The binder covered a mostly helical surface on its target, a co-chaperone DjlA N-terminal domain-containing protein from Fulvivirga, where aromatic and aliphatic side chains lay between charged edges. All structures and binding changes described here were computed, and none was measured at the bench.

Target sequence: MNRQLTLIKMYVLLVYADDIIDDKELVVGKRMAEYERITEDSLEREVETLRTIDHALLYKEVLQGMKQLDINIQVRFVAWLSIIANADGFMDEREWQLIYRLYSKDLHLPLADIMLKQKELKQYIKVSQKAA

Starting minibinder, 65 residues: LKILTALDPELNEKDKVKFHKYLLNIDVDEEYTDEVQYKIAKKFLKKYKIKNAKKLLKKLKKLMQ

The two are predicted to dock like this:
Amino acid sequence: MNRQLTLIKMYVLLVYADDIIDDKELVVGKRMAEYERITEDSLEREVETLRTIDHALLYKEVLQGMKQLDINIQVRFVAWLSIIANADGFMDEREWQLIYRLYSKDLHLPLADIMLKQKELKQYIKVSQKAA
Amino acid sequence: LKILTALDPELNEKDKVKFHKYLLNIDVDEEYTDEVQYKIAKKFLKKYKIKNAKKLLKKLKKLMQ
């Protein structure tokens, strides 16, 4: 099971939940891809394919893929979703419901660990932007 | 995190969801020290006018000791 593909599926569910695509979410998504060693070409190609899949089915695939991963990786991936959803300073209700369902209802991940990882990843983004 | 241990069990389901969303949306540069967690808790309880805020803050302070 490819962890990178599972993360790209999660990204599609979050960013392409409706027809309104936020440029700030795309920018943070590129930072996520960079950190997780997903090439821009791979990200773009997989997103194009995955956008055509029914989102209920795609969510089931995400859940199956996440359950095969170490819990620390699951926490990191959910932390990425929360950072992307907040890219413009507001997590909308659809994004929140997706994230809440995933970490709380279906995976039962500890919120404290997600908060700590979120903080760590935000520091990566800050340092990355400075160096650029 | 002590803030979760203290507050989460005492909140009703609607307030828990608001709390969790608030915690994931907070933009804090500081480490999650006891002082920072207390400030976060105080801010949340004021913003959402949570009943028993005084009791919850006392419980949180007790965990910090």
């Amino acid at each position: 099971m490819n962890r990178q593909l599972t993360l790209i599926k999660m990204y599609v569910l979050l960013v392409y939940a409706d027809d309104i695509i936020d440029d700030k979410e795309l920018v943070v998504g590129k930072r996520m891809a960079e950190y997780e060693r997903i090439t821009e070409d791979s990200l773009e190609r997989e997103v194009e394919t995955l956008r055509t899949i029914d989102h209920a089915l795609l969510y089931k695939e995400v859940l199956q893929g996440m359950k095969q991963l170490d819990i620390n990786i699951q926490v990191r991936f959910v932390a990425w979703l929360s950072i992307i959803a907040n890219a413009d300073g507001f997590m909308d209700e659809r994004e929140w419901q997706l994230i809440y369902r995933l970490y709380s209802k279906d995976l039962h991940l500890p919120l404290a660990d997600i908060m700590l990882k979120q903080k760590e990843l935000k520091q990566y983004i800050k340092v990355s932007q400075k160096a650029a | 995190l002590k803030i979760l241990t203290a507050l989460d069990p005492e909140l009703n389901e609607k307030d828990k969801v608001k709390f969790h969303k608030y915690l994931l949306n907070i933009d804090v540069d500081e480490e999650y020290t006891d002082e920072v967690q207390y400030k976060i808790a105080k801010k949340f309880l004021k913003k959402y006018k949570i009943k028993n805020a005084k009791k919850l803050l006392k419980k949180l302070k007790k965990l910090m000791q």

On the target, Trp96, Tyr100 and Tyr103 formed an aromatic patch, flanked by Met91 and Glu93. A nonpolar stretch of Leu111, Ala112, Met115 and Leu116 led on to Lys119, Lys122 and Lys126. The binder met this surface with its N-terminus, its second helix and the loop after that helix. Below, residues numbered 82 and above are the target's, and the rest are the binder's.

Step 1. The edit p.Val28Thr, in the binder's loop, had a neutral influence on predicted binding. Both residues hydrogen-bonded to target Lys119 through the backbone, which probably explained why a more polar side chain of similar shape mattered little. The starting design remained the current lead.

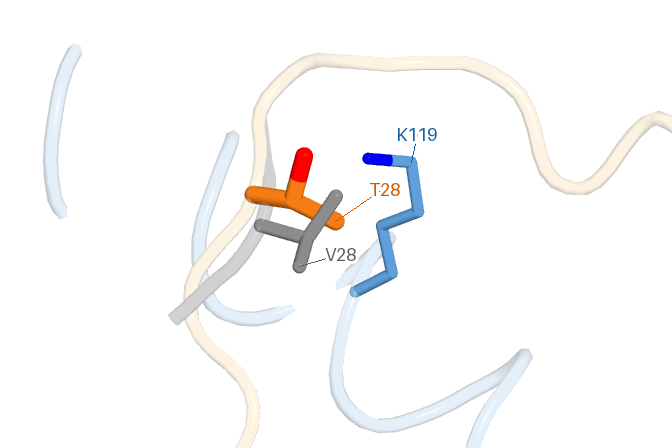
Close-up of p.Val28Thr with target Lys119, showing the old side chain in gray, the new one in orange and the target in blue. Here and below, any dashes link polar atoms that lie close in one sampled model; the text follows the consensus of the predictions, so the two can differ.

Step 2. In the same loop, p.Asp27Asn left the binder about as potent as the current lead in the model. Either side chain only grazed target Lys122, so the negative charge seemed to contribute little in this pose.

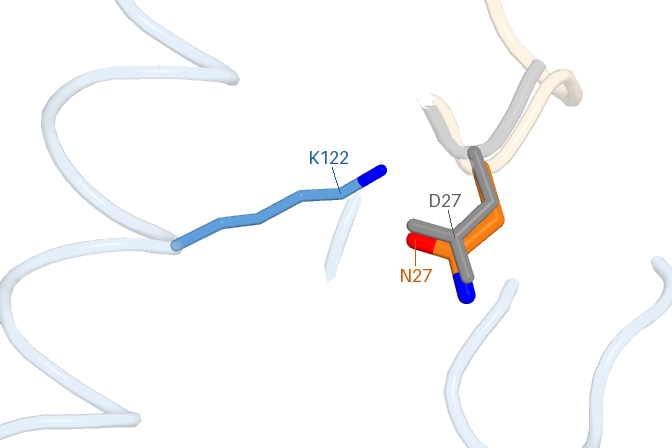
The edit p.Asp27Asn beside target Lys122.

Step 3. The model suggested that p.Tyr32Lys left affinity far lower than before. The loop tyrosine had rested against target Met115, Leu116 and Lys119, whereas the variant could not be placed reliably. Trading a broad ring for a positive charge probably suited neither the nonpolar surface nor the neighboring lysine.

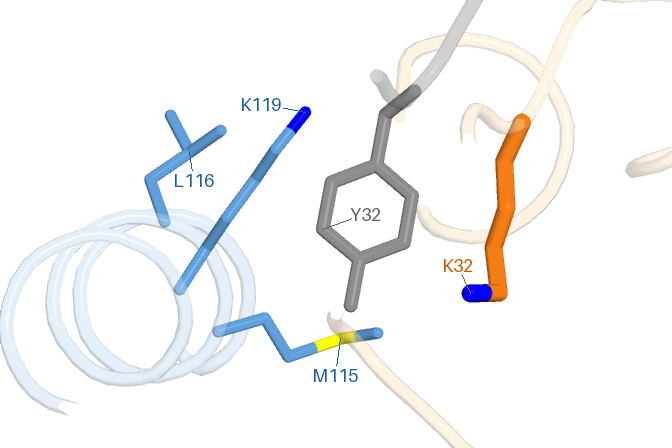
The edit p.Tyr32Lys with target Met115, Leu116 and Lys119.

Step 4. With p.His20Leu in the second helix, the binder was predicted to bind worse. Histidine had touched target Trp96 and Leu111; leucine kept Leu111 but exchanged Trp96 for Tyr100. A flat ring may have fitted beside the tryptophan better than a branched aliphatic group.

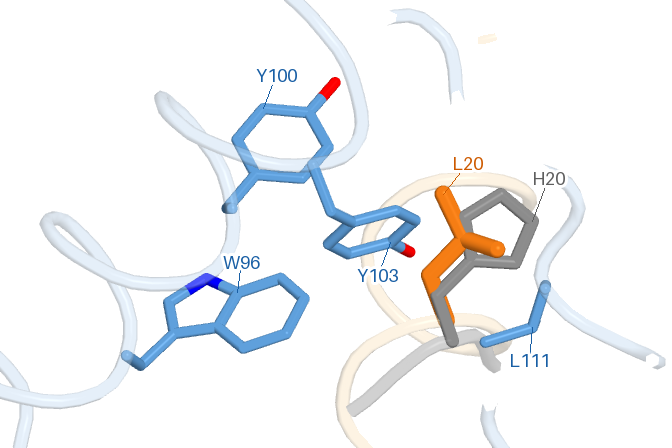
The edit p.His20Leu among target Trp96, Tyr100, Tyr103 and Leu111.

Step 5. The variant carrying p.Leu24Gly and p.Asp27Gly was expected to be far less able to bind. Leu24, in the second helix, had nestled against target Trp96, Tyr103 and Leu111, while Asp27 was peripheral. No dependable binding arrangement emerged for the variant. Glycine would remove the leucine's nonpolar bulk and loosen the backbone, although the edits were not tested separately.

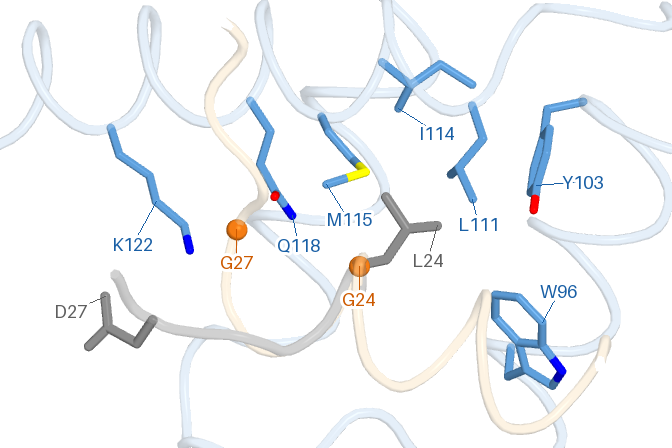
The p.Leu24Gly and p.Asp27Gly variant laid onto the earlier pose, with target Trp96, Tyr103, Leu111 and Lys122.

Step 6. Together, p.Leu1Ser and p.Leu4Pro at the binder's N-terminal end disfavored modelled binding. Leu1 had covered target Ala112 and Met115, but serine found no lasting partner. Position 4 shifted from Leu111 and Ala112 to Met115. Lost nonpolar coverage, proline disturbing the first helix, or both could have been responsible.

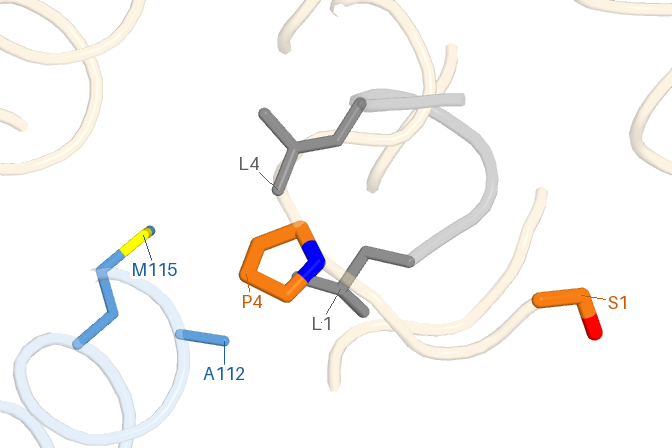
The edits p.Leu1Ser and p.Leu4Pro near target Ala112 and Met115, with the old binder laid onto the new pose.

Step 7. Combining p.Leu24Phe and p.Glu30Pro rendered the binder far less potent in the prediction. The current lead had Leu24 against the aromatic patch and the Glu30 backbone bonded to target Lys119, but the variant's position was uncertain. Phenylalanine may have crowded the site, or proline may have distorted the loop.

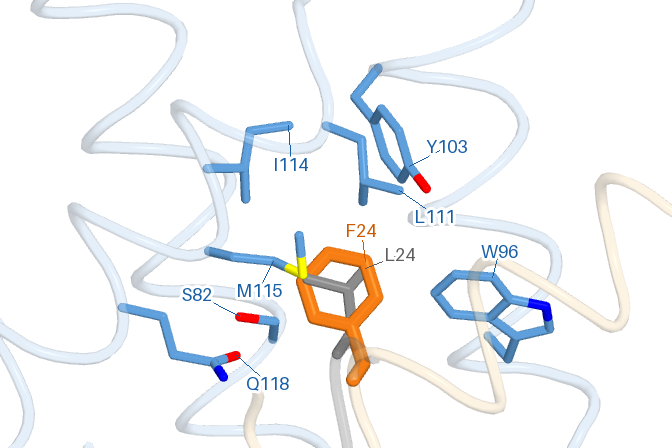
The edit p.Leu24Phe among target Ser82, Trp96, Tyr103, Leu111 and Gln118.

Step 8. The model suggested that p.Ile26Phe with p.Glu30Asp left affinity about where it was. Position 26 still only brushed target Lys122, and aspartate preserved the backbone hydrogen bond to Lys119. Side-chain size appeared unimportant at these loop positions, and neither edit was kept.

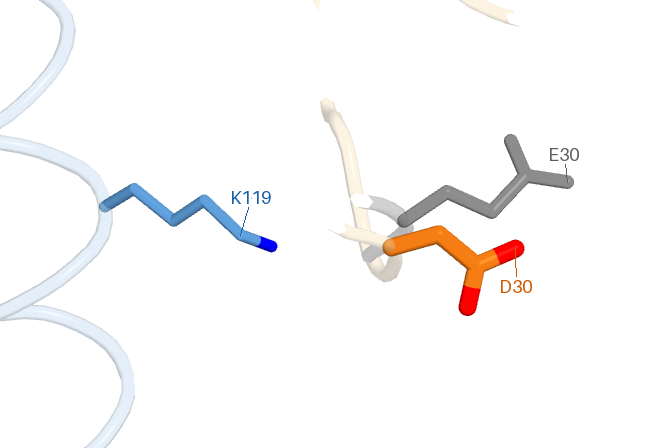
The edit p.Glu30Asp beside target Lys119.

Step 9. With p.Leu24Gln in place, computed binding was worse. Glutamine hydrogen-bonded to target Ser82 and Gln118 and still touched Trp96 and Leu111, but lost Tyr103. Binder Asn25 also let go of Asn86 and Met91. The new bonds apparently did not repay the cost of putting an amide in largely nonpolar surroundings.

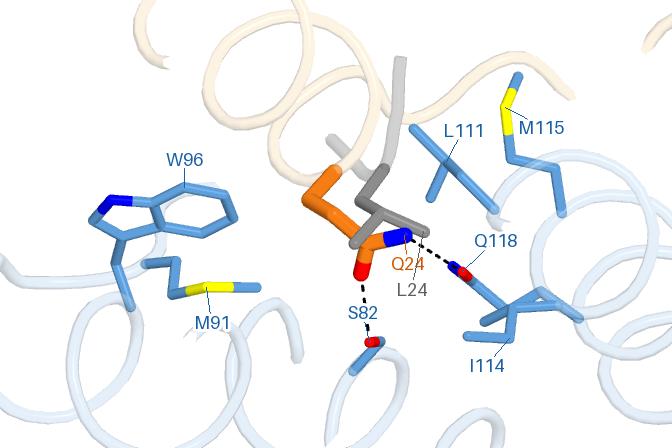
The edit p.Leu24Gln with target Ser82, Trp96, Leu111 and Gln118.

Step 10. The variant with p.Leu4Met and p.Val28Lys was predicted to be less able to bind. Methionine retained target Leu111 but lost Ala112, and position 28 gave up its backbone hydrogen bond to Lys119. Repulsion between the lysines was a plausible cause, though it could not be separated from the methionine's effect.

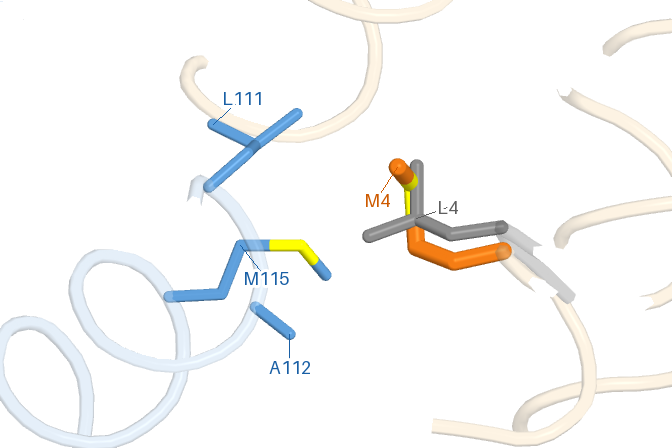
The edit p.Leu4Met near target Leu111, Ala112 and Met115.

Step 11. Within the second helix, p.Lys21Arg and p.Asn25Ser together favored predicted binding. Arginine kept the salt bridge to target Glu93 and the contact with Trp96, and added a hydrogen bond to the Met91 backbone. Serine only skimmed Asn86 and Met91, which asparagine had engaged. Arginine's broad, donor-rich tip may have driven the gain, but neither edit was isolated. Both entered the current lead.

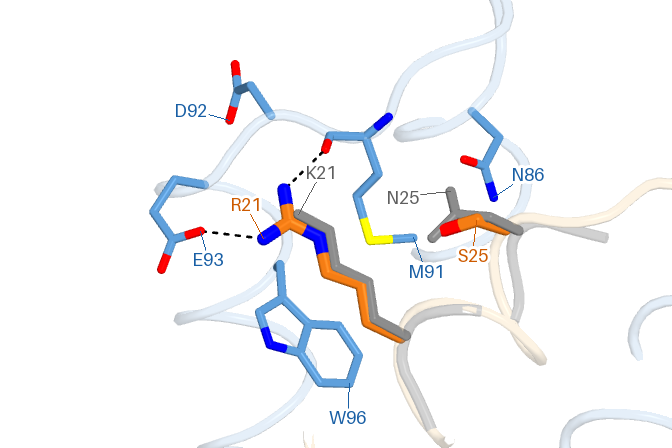
The edits p.Lys21Arg and p.Asn25Ser with target Asn86, Met91, Glu93 and Trp96.

Step 12. The loop edits p.Asp27Glu and p.Asp29Asn left modelled potency about equal to that of the current lead. Asp27 by now formed a salt bridge with target Lys122, and the longer glutamate reached Lys126 too. Position 29 exchanged its own Lys126 salt bridge for a hydrogen bond. These changes may have cancelled, and neither was carried forward.

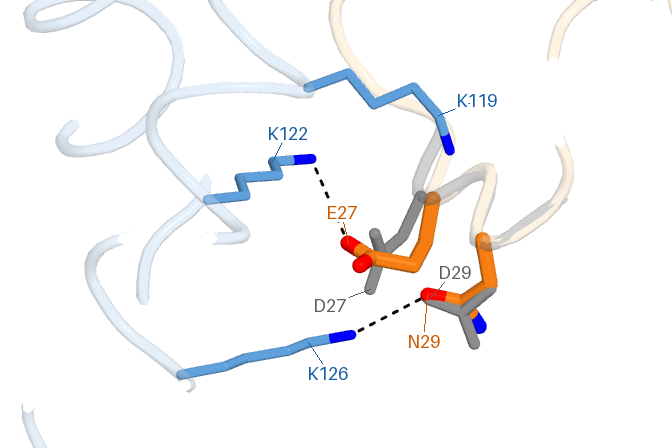
The edits p.Asp27Glu and p.Asp29Asn with target Lys119, Lys122 and Lys126.

Step 13. The model suggested that p.Arg21Asp with p.Glu31Met left affinity far lower. Arg21 had engaged target Met91, Glu93 and Trp96, whereas Glu31 in the loop scarcely reached Lys119. The variant yielded no convincing complex. A short acidic side chain facing Glu93 seemed the likelier cause, though the methionine may have contributed.

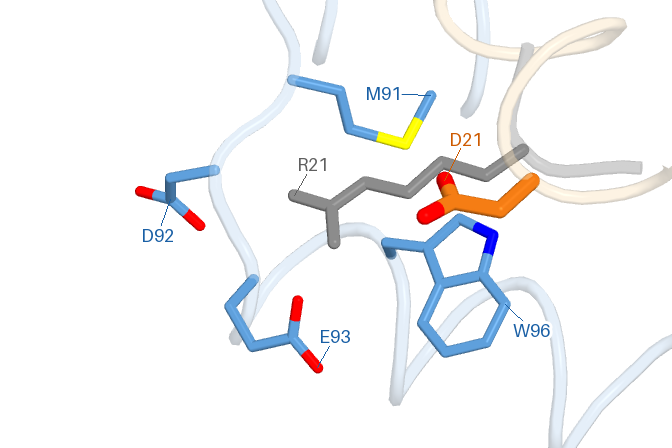
The edit p.Arg21Asp with target Met91, Asp92, Glu93 and Trp96.

Step 14. With p.His20Phe in place, the binder was expected to bind better. Phenylalanine retained target Trp96 and Leu111 and extended to Ile99, Tyr100 and Tyr103. Binder Glu13 gained a hydrogen bond to Tyr100 and a salt bridge to Lys105, while Leu24 lost Tyr103 and Leu111. Given the leucine result at position 20, the patch seemed to prefer a large nonpolar ring over hydrophobicity alone. The edit joined the current lead.

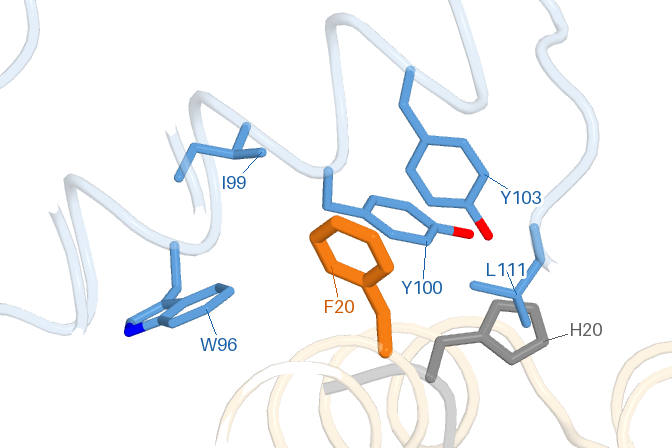
The edit p.His20Phe among target Trp96, Ile99, Tyr100, Tyr103 and Leu111.

Step 15. The p.Val17Tyr variant was computed to be better able to bind. Valine, a helical turn from Phe20, had touched only target Tyr100 in the current lead. Tyrosine lay across Glu93, Trp96, Gln97 and Tyr100 and hydrogen-bonded to Glu93. A ring with a polar tip plausibly suited this border between aromatic and polar surface, and the edit was kept.

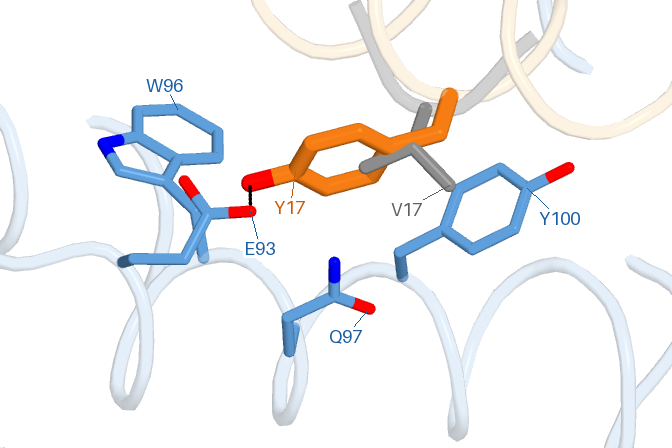
The edit p.Val17Tyr with target Glu93, Trp96, Gln97 and Tyr100.

Step 16. In the first helix, p.Leu4Phe had a neutral influence on modelled binding. Both side chains leaned on target Met115, and the larger ring found no additional partner. The current lead retained leucine.

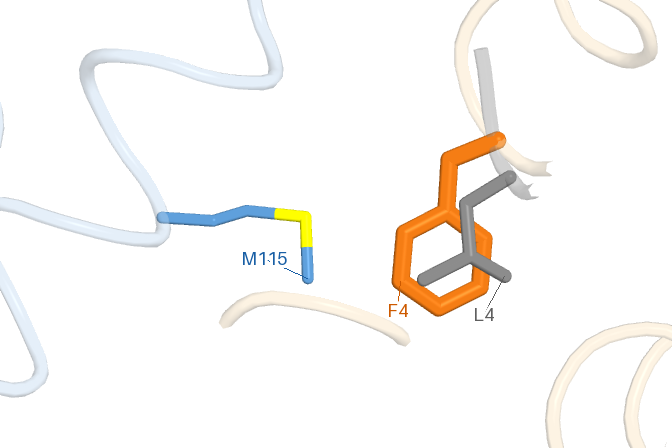
The edit p.Leu4Phe beside target Met115.

Step 17. In the second helix, p.Leu23Ala was predicted to render the binder less potent. Leucine had spanned target Leu111 and Met115, but alanine reached only Met115. Binder Leu24 picked up Leu111, apparently without making up for the lost nonpolar bulk.

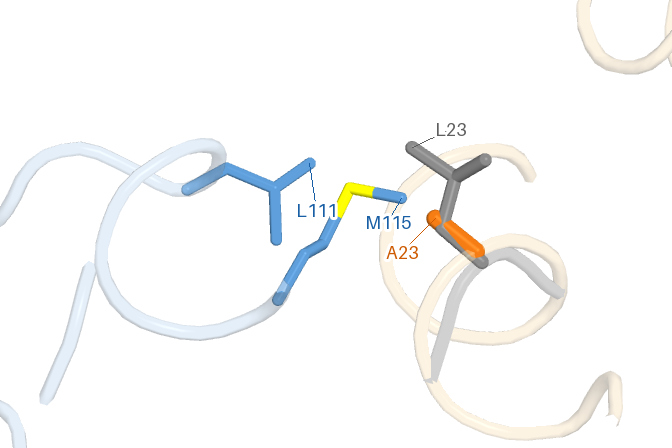
The edit p.Leu23Ala with target Leu111 and Met115.

Step 18. The model suggested that p.Tyr32Phe left affinity lower than before. The ring kept target Met115 and Leu116 and added Lys119, while binder Ser25 lost the hydrogen bond it had by then formed with Asn86. The tyrosine hydroxyl had shown no bond to the target, so the local contacts did not explain the decline.

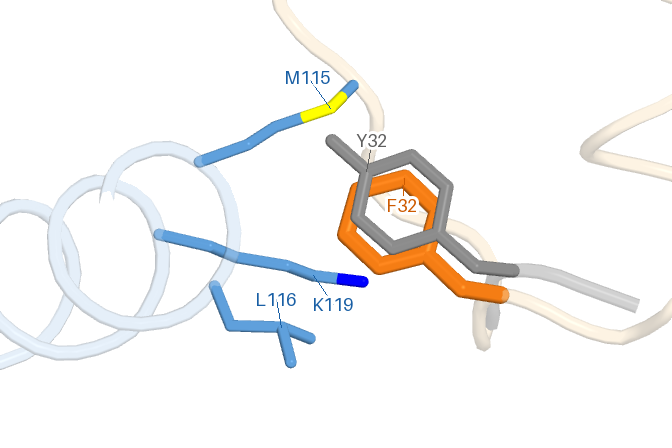
The edit p.Tyr32Phe with target Met115, Leu116 and Lys119.

Step 19. With p.Leu24Ile in place, predicted binding was far worse. Isoleucine kept target Ser82 and Trp96 and gained Leu111, but no longer pressed against Ile114, Met115 or Gln118. The backbone bond to Gln118 survived and the one to Asn86 did not. Binder Ser25 also lost its bond to Asn86, and Asp27 its salt bridge to Lys122. Since the side chains are isomers, shape was the likely cause, with branching next to the backbone fitting poorly.

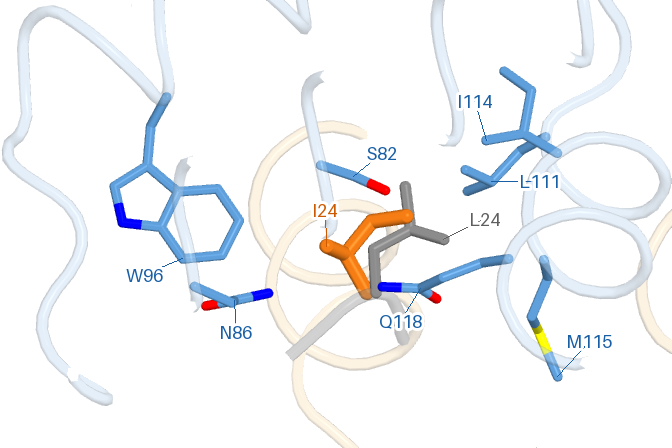
The edit p.Leu24Ile among target Ser82, Asn86, Trp96, Ile114, Met115 and Gln118.

The best design overall came from step 15 and carried p.Val17Tyr, p.His20Phe, p.Lys21Arg and p.Asn25Ser. It was predicted to bind far better than the start, with a confidently modelled interface.

Final sequence: LKILTALDPELNEKDKYKFFRYLLSIDVDEEYTDEVQYKIAKKFLKKYKIKNAKKLLKKLKKLMQ

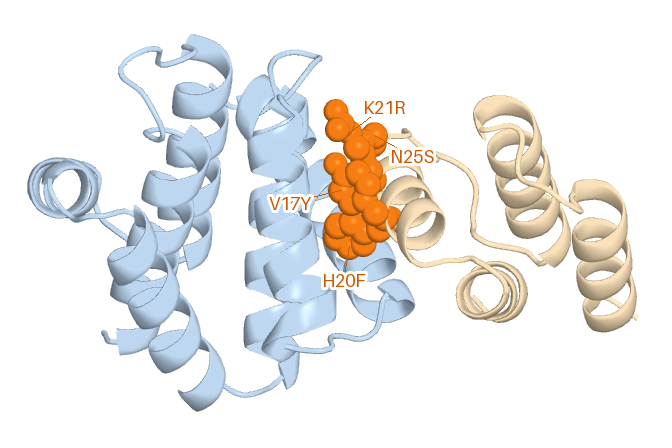
The final complex, with the target in pale blue, the binder in pale orange and side chains that differ from the start as orange spheres.

For this target, the predictions favored an interface built on the binder's second helix: tyrosine at 17 along the polar border, phenylalanine at 20 in the aromatic patch, and a positive side chain at 21 facing target Glu93, best as arginine paired with serine at 25. They preferred leucine's reach at 23 and its particular shape at 24, where every variant with a replacement fared worse. Around that core, they favored nonpolar residues at 1 and 4 and tyrosine at 32 over the target's Met115 region. The loop tolerated several side-chain changes that preserved its backbone bonds to target Lys119.

The predictions argued against leucine at 20, alanine at 23, glutamine or isoleucine at 24, and lysine or even phenylalanine at 32. Less certainly, because these came in paired edits, they also disfavored an acid at 21, a lysine at 28 facing the target's basic edge, and glycine or proline in the contacting segments.